The starting design was an 81-residue minibinder directed at the periplasmic component/surface adhesin of an ABC-type metal ion transport system from Cyanobacteriota.

Target sequence: MNVNPQSEGRKQTLLKKAEGKGQKAKGLVPIVSSNASRQPYGWIAVTTLILGVLISGCNSTKSKPIGSEQSDKPQVVSTSTIITDWTEQVGGDEIQLKGILKPGADPHVYEPVPMDSQVLEDADLILYNGYNLEPGLIKLMNSAGVKAKKLAVGEVVKPLDFNYSGKRTPDPHVWGDAKNAIAMVNAIRDQLIELSPEDKEKFTQNAAQLTAQLQQVDVWITQQIQTIPEKQRKLVTTHDAFQYYSRAYNIPVAGTLIGISTEEQPSAQTVKRLSDSVKAVGVPAIFAETTINPALIKTVAQEAGVKLAPRELYSDSIGAPGGEGDSYVKMMVANTRTIVEALGGQYRAFEATQKPKTTSTR

Starting binder: QHRYGQYNRPADALVDEFQQLAAEMPDPEKAREMRRIVRELRRLIREQDEADASGRWTEEERDRNDDRRAELLRQALRLLD

Predicted complex (target, then binder):
Amino acid sequence: MNVNPQSEGRKQTLLKKAEGKGQKAKGLVPIVSSNASRQPYGWIAVTTLILGVLISGCNSTKSKPIGSEQSDKPQVVSTSTIITDWTEQVGGDEIQLKGILKPGADPHVYEPVPMDSQVLEDADLILYNGYNLEPGLIKLMNSAGVKAKKLAVGEVVKPLDFNYSGKRTPDPHVWGDAKNAIAMVNAIRDQLIELSPEDKEKFTQNAAQLTAQLQQVDVWITQQIQTIPEKQRKLVTTHDAFQYYSRAYNIPVAGTLIGISTEEQPSAQTVKRLSDSVKAVGVPAIFAETTINPALIKTVAQEAGVKLAPRELYSDSIGAPGGEGDSYVKMMVANTRTIVEALGGQYRAFEATQKPKTTSTR
Amino acid sequence: QHRYGQYNRPADALVDEFQQLAAEMPDPEKAREMRRIVRELRRLIREQDEADASGRWTEEERDRNDDRRAELLRQALRLLD
Repeated sequence: MNVNPQSEGRKQTLLKKAEGKGQKAKGLVPIVSSNASRQPYGWIAVTTLILGVLISGCNSTKSKPIGSEQSDKPQVVSTSTIITDWTEQVGGDEIQLKGILKPGADPHVYEPVPMDSQVLEDADLILYNGYNLEPGLIKLMNSAGVKAKKLAVGEVVKPLDFNYSGKRTPDPHVWGDAKNAIAMVNAIRDQLIELSPEDKEKFTQNAAQLTAQLQQVDVWITQQIQTIPEKQRKLVTTHDAFQYYSRAYNIPVAGTLIGISTEEQPSAQTVKRLSDSVKAVGVPAIFAETTINPALIKTVAQEAGVKLAPRELYSDSIGAPGGEGDSYVKMMVANTRTIVEALGGQYRAFEATQKPKTTSTR
Repeated sequence: QHRYGQYNRPADALVDEFQQLAAEMPDPEKAREMRRIVRELRRLIREQDEADASGRWTEEERDRNDDRRAELLRQALRLLD
């Protein structure tokens, strides 16, 4: 059983004061990170539109609209960096993909910028997590100017539900279980096939390659978590993003500062209660997360006299391009290494093998 | 590893709670110390906002600011004991 500070912290501190100040501070952080939005892959789709137009002039006999060759590739938009990574791997060169969230961004509190409206309005297909992971973007994609078909990729799997004041609240962090990731990748595949049937073979092959790798990752995580001594096999994290990982791989979440949505702000009492609980449980380390400023979980570590793990978890986002966790698979591997090493397990590196050879006769 | 993109800062809202609690604290010396801590926390928050907007801080400078805020948050919590 896990302490869920979400309901208590929200009721104690919420009312008028935390909303006013917390909202303002959150707005400032997204503004600064817009300088990092110069990620080159987000702009590639814009430049490729120009080249398609000029080629059609060679032997076009008639009335072919210049823009139609550029529109031959589906325009696909994804929200979370995790869904963006899967969609890139499945869609390959057959789609033009734009991911709205950038590495390190927190989907729960992301405030859309004006370009996001244009990106969503120009899309042929929008792929998002759902279960209210990204409420600002969900509101924007449901506006009257957005006509694209939308798939809530996370909603293809059954959620963990929490009772919260008598109301079921689905936990949106479904990707924490690699078996769920397989189902979500296959849903992306099917939606891309519907959008571009001529690319069916490519999307199917790409999805099969990715899901085979996810099956290997699932087994490896299970084995790695089991190397942690049982008394130390407990997660304390900043927000409640790891319940699917916990269930799938048998590592309980022993405490968090924030519930399943970081829109909630912890109270002083919540911080004190977690600090006392962490001291009593006796875990070797607690964990910061790349999408959340670490000052508060550092406070808990200091109060409890417990080590802060030297590496952060990738909870709601993959890592920066070129870095350790820059794909879903790398993120899951990096997180598992971070957990195993900090909690006293025996880390053995993940090695993706070649595709399994069929053992069946022809 | 990009640490400071569009990420969340939940400790900022806690500063508002400390300001409210200071107005309610019966011990005037503890209340005064709480108000001092709140002022310093808000200064550190403004410094981070300015650095983020300008892009001037290194990761080490950001970590130092985070550490200073964590220590002040700890001190504030102890005043509530």

The binder's N-terminal loop lay along the target's loops, with Tyr7 and Asn8 beside the Thr291–Asn293 stretch. Helix 1 rested against the target's Gln265–Ala268 and Leu296, while helix 3 followed the target helix running from Pro294 to Glu303. All structures and binding outcomes here were computed, with no measured affinities behind them.

## Round 1: Q6I/N8R/A70F/E71S

Q6I/N8R/A70F/E71S gave a much poorer predicted binder than the starting design. Asn8 had hydrogen-bonded to the target's Asp106 and Thr262 and, backbone to backbone, to Thr291 and Asn293. Arg8 held no steady contact, nor did Ile6 or Ser71. Phe70 still touched the target's Ala295 and Lys298 but lost the bond to Thr299. The pose shifted, and the loosened loop was a likely cause of the decline.

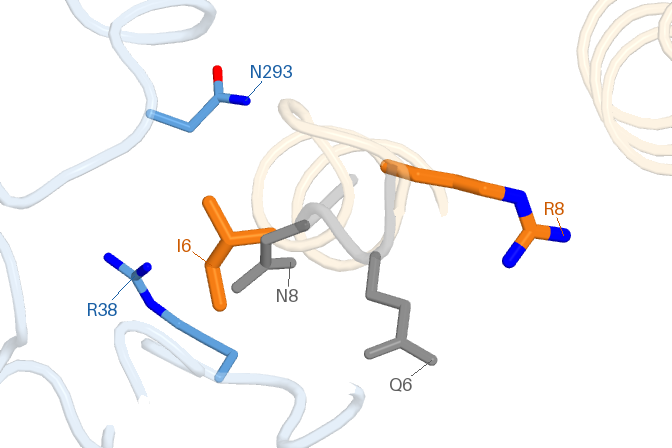
N8R and Q6I with target Arg38 and Asn293, the old binder overlaid on the new pose; old side chains are gray, new ones orange and target residues blue. In every panel, a dashed line is a polar contact in that particular model; the text follows the consensus of the predictions, so the two can differ.

## Round 2: N8T/L77Y

N8T/L77Y produced a poorer predicted binder. Thr8, small and polar like asparagine, kept most of the hydrogen bonding but no longer packed against the target's Asp106 or Val109. In helix 3, Tyr77 retained contact with the target's Ala268 and Val271 but not Lys272, and the binder's Arg74 lost its salt bridge to Glu303. Either substitution could have been responsible.

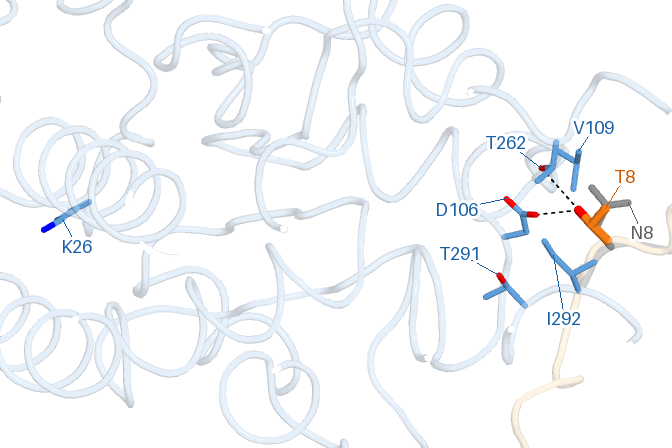
N8T among target residues including Asp106, Val109, Thr262 and Ile292.

## Round 3: E71D/L77Y

With E71D/L77Y, the design became a much poorer predicted binder. Position 71 only grazed the target's Gln302, before and after. Tyr77 gained a hydrogen bond to the target's Ala268 backbone and reached Thr299, but again left Lys272 as the pose moved. The ring may have fitted less well than leucine, although aspartate could also have weakened helix 3. The contacts alone did not explain so large a drop.

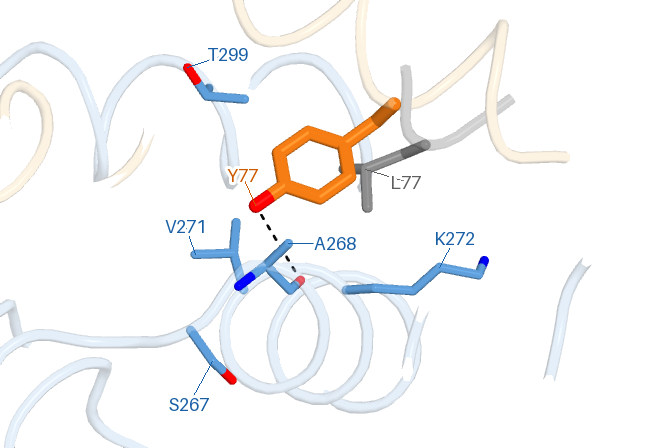
L77Y beside target Ala268, Val271, Lys272 and Thr299.

## Round 4: R9S/E17T

R9S/E17T was a much poorer predicted binder. Arg9 had rested on the target's Asn293, which Ser9 scarcely reached. Glu17 in helix 1 had lain against the target's Ser267 and Ala268 and hydrogen-bonded to the Ala268 backbone, whereas Thr17 made no lasting contact. Both replacements were probably too short.

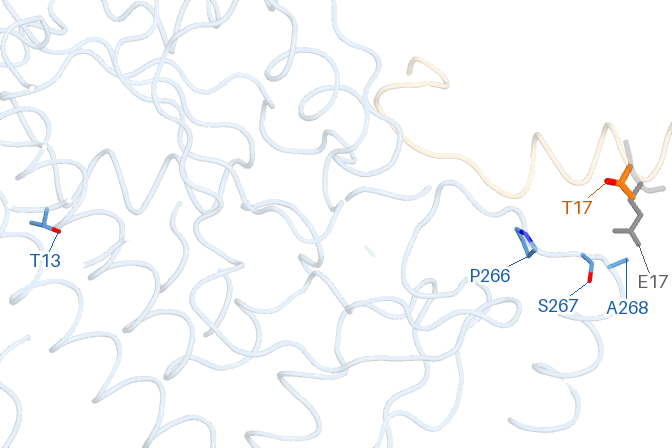
E17T near target Pro266, Ser267 and Ala268.

## Round 5: Y7R/L73I

Y7R/L73I yielded a better predicted binder and became the incumbent. Tyr7 had packed on the target's Val29 and Thr291–Asn293, hydrogen-bonding to Asn293. In a shifted pose, Arg7 bonded to the backbone of Glu289, Thr290 and Ile292 and formed a salt bridge with Glu312, which the binder's Arg3 relinquished. A long, positive hydrogen-bond donor suits backbone carbonyls beside an acid, so this plausibly drove the gain. Ile73 may also have contributed, having exchanged the target's Ala295 for Leu296 while keeping Thr299.

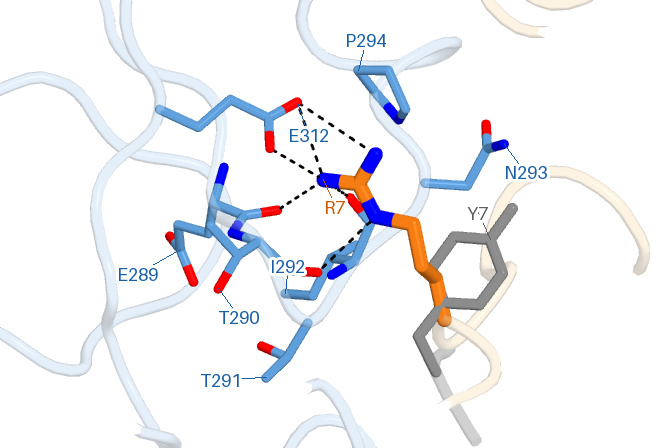
Y7R with target Glu289 through Pro294 and Glu312.

## Round 6: R7T/A11W

R7T/A11W made a poorer predicted binder than the new incumbent. Thr7 lost the Glu312 salt bridge and formed backbone bonds with the target's Thr291 and Asn293, while the binder's Asn8 left Asp106 and Val109, suggesting that the loop had slipped. Trp11 in helix 1 added the target's Asn293 and Ala295 to alanine's contact with Leu296, but the broader contact did not rescue the design.

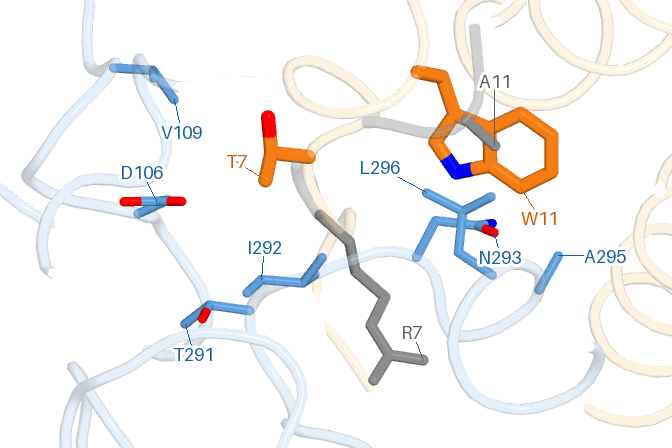
R7T and A11W with target Asp106, Thr291, Asn293, Ala295 and Leu296.

## Round 7: R7N/R9K/D67L/L77Q

A much poorer predicted binder came from R7N/R9K/D67L/L77Q. Asn7 gave up the target's Glu312 and displaced Asn8 from Asp106 and Val109, while Lys9 moved from the target's Asn293 to Val109 and Glu111. In helix 3, uncharged Leu67 could not continue the salt bridge to Lys298, and polar Gln77 retained only Ala268. The damage could not be assigned to one substitution.

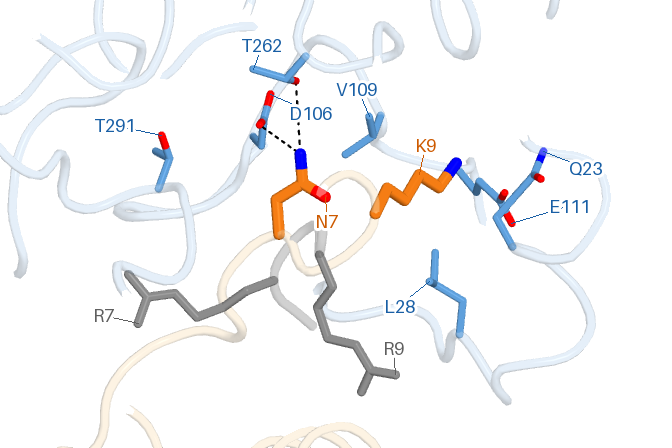
R7N and R9K near target Asp106, Val109, Glu111, Thr262 and Thr291.

## Round 8: R3V/N8E

The pair R3V/N8E resulted in a poorer predicted binder. Position 3 had no stable contact as either residue, which pointed toward position 8. Glu8 lost asparagine's hydrogen bonds and merely brushed the target's Val109 and Gln265. The site seemed to prefer a short, neutral amide, and a negative charge would be an awkward neighbor for the target's Asp106.

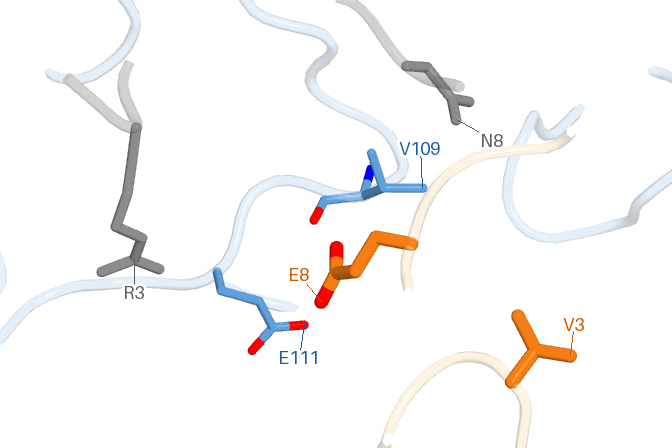
N8E and R3V with target Val109 and Glu111, the old binder overlaid on the new pose.

## Round 9: G5A/R7N/R9H/E17W

G5A/R7N/R9H/E17W proved a much poorer predicted binder. Asn7 abandoned the target's Glu289–Asn293 and Glu312 for Ala105 and Asp106. Trp17 touched the target's Ala268 and Gln269 without glutamate's backbone hydrogen bond. His9 preserved the Asn293 contact, and Ala5 lost only glancing ones. The losses at positions 7 and 17 therefore offered the likeliest explanation.

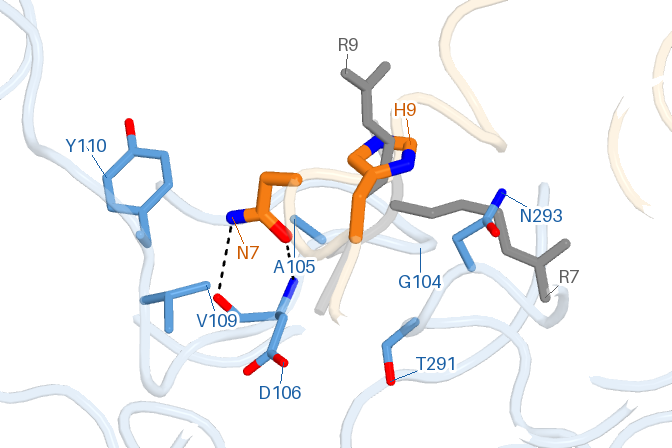
R7N and R9H with target Ala105, Asp106, Thr291 and Asn293.

## Round 10: A53R/E59D/R62Y/A70V

A53R/E59D/R62Y/A70V was a better predicted binder and replaced the incumbent. Only position 70 touched the target steadily. Val70 kept Ala295 and Lys298 and packed against Thr299, where alanine had made a backbone hydrogen bond. Nearby, the binder's Arg74 gained hydrogen bonds to Gln302. Valine's modest extra bulk may have seated helix 3 more snugly, although the other substitutions could have acted through the binder's fold.

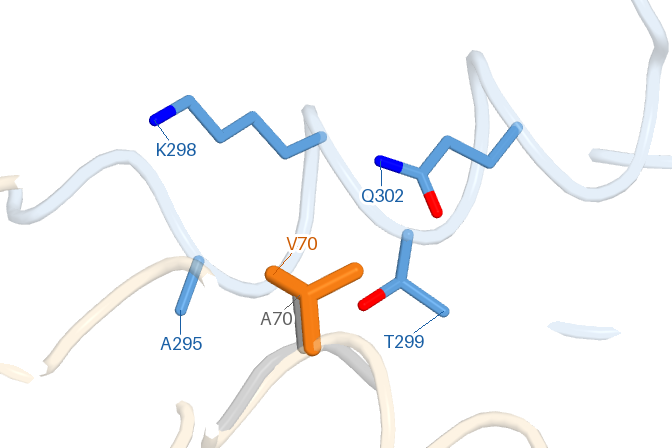
A70V with target Ala295, Lys298, Thr299 and Gln302, the old binder overlaid on the new pose.

## Round 11: L14F/R69S

L14F/R69S was a comparable predicted binder, and the incumbent stayed. Phe14 in helix 1 kept leucine's contacts with the target's Ser267, Ala268 and Leu296 and added Pro266 and Val271. Ser69 lost a faint contact with Asn293, and the binder's Arg74 lost its bond to the Gln302 backbone. The patch apparently had room for a ring, without net benefit in this pairing.

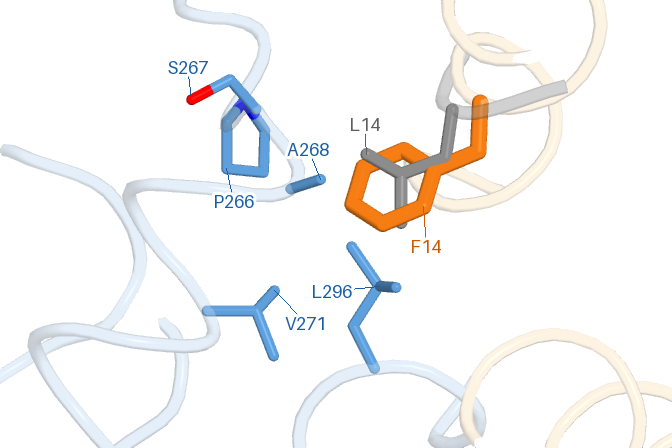
L14F against target Pro266, Ser267, Ala268, Val271 and Leu296.

## Round 12: N8Q/A13S/L14M/R69Y

N8Q/A13S/L14M/R69Y led to a poorer predicted binder. Ser13 and Met14 kept their predecessors' contacts, and Tyr69 reached the target's Ala295. Gln8, however, lost the hydrogen bonds to Asp106, Thr262 and Thr291, and neighboring Arg7 let go of the target's Thr290. Lengthening the amide by one methylene may have been enough to unsettle the loop.

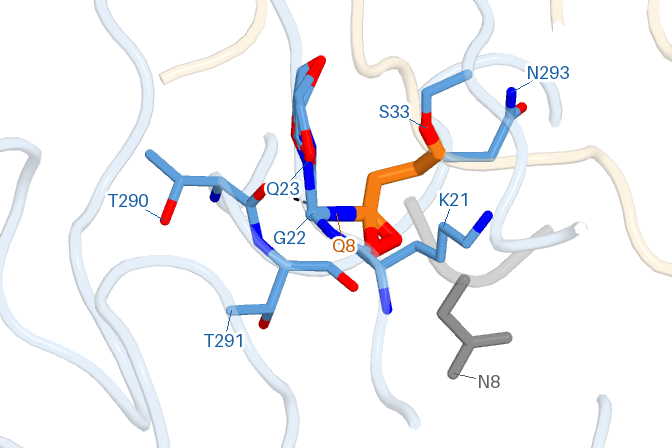
N8Q with target Thr290, Thr291 and Asn293, the old binder overlaid on the new pose.

## Round 13: R7N/N8Q/E17F/L77Q

R7N/N8Q/E17F/L77Q was a much poorer predicted binder. It could not be placed reliably on the target, so no new contacts could be read. Replacing the hydrogen-bonding side chains of Arg7, Asn8 and Glu17 together with hydrophobic Leu77 presumably removed too much support at once.

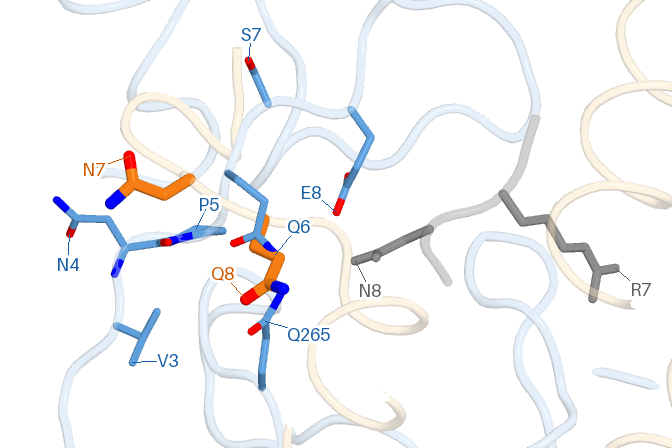
N8Q and R7N with target Val3 through Glu8 and Gln265, the variant overlaid on the earlier design's pose.

## Round 14: E17N/Q48N/V70A/D81E

E17N/Q48N/V70A/D81E gave a poorer predicted binder. Asn17 kept the bond to the target's Ala268 backbone but lost glutamate's packing, and position 48 in helix 2 remained peripheral. Restoring Ala70 undid the packing on Thr299, and Arg74's hydrogen bonds to the target's Gln302 disappeared, consistent with a role for valine without isolating it. Glu81 maintained the salt bridge to the target's Lys272 but approached the like charge of Glu303.

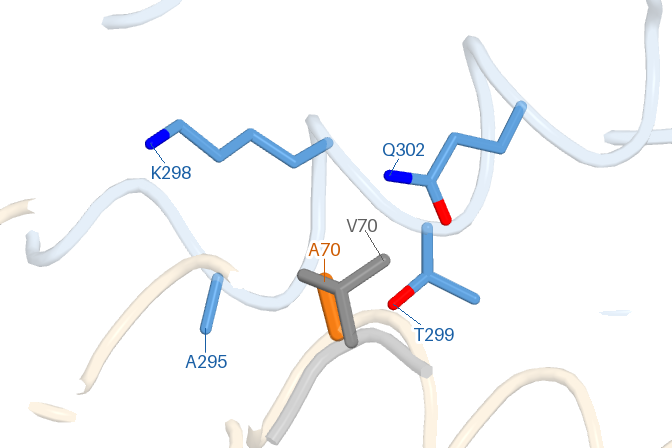
V70A beside target Ala295, Lys298, Thr299 and Gln302.

## What the predictions favored

The best design came from round 10 and carried Y7R/A53R/E59D/R62Y/A70V/L73I. It was a much better predicted binder than the start, with a confidently modelled interface.

Final binder: QHRYGQRNRPADALVDEFQQLAAEMPDPEKAREMRRIVRELRRLIREQDEADRSGRWTDEEYDRNDDRRVELIRQALRLLD

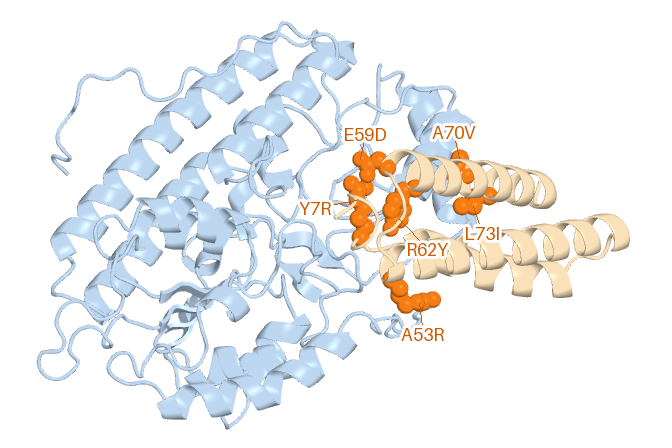
The final complex, with the target pale blue, the binder pale orange and side chains that differ from the start as orange spheres.

In the binder's loop, the predictions favored arginine at position 7, reaching the target's backbone and Glu312, and asparagine at position 8, bonding to Asp106 and Thr262. In helix 1, they favored Pro10, a hydrophobic residue at 14 facing the target's Ala268 and Leu296, and glutamate at 17 for both packing and hydrogen bonding. In helix 3, they favored compact aliphatic side chains, Val70 and Leu77, with Asp67, Arg74 and Asp81 complementing the target's Lys298, Glu303 and Lys272.

Since substitutions always came in groups, these preferences remained inferences. The predictions argued against shortening residue 7, lengthening or charging residue 8, replacing Glu17, and putting tyrosine or glutamine at 77.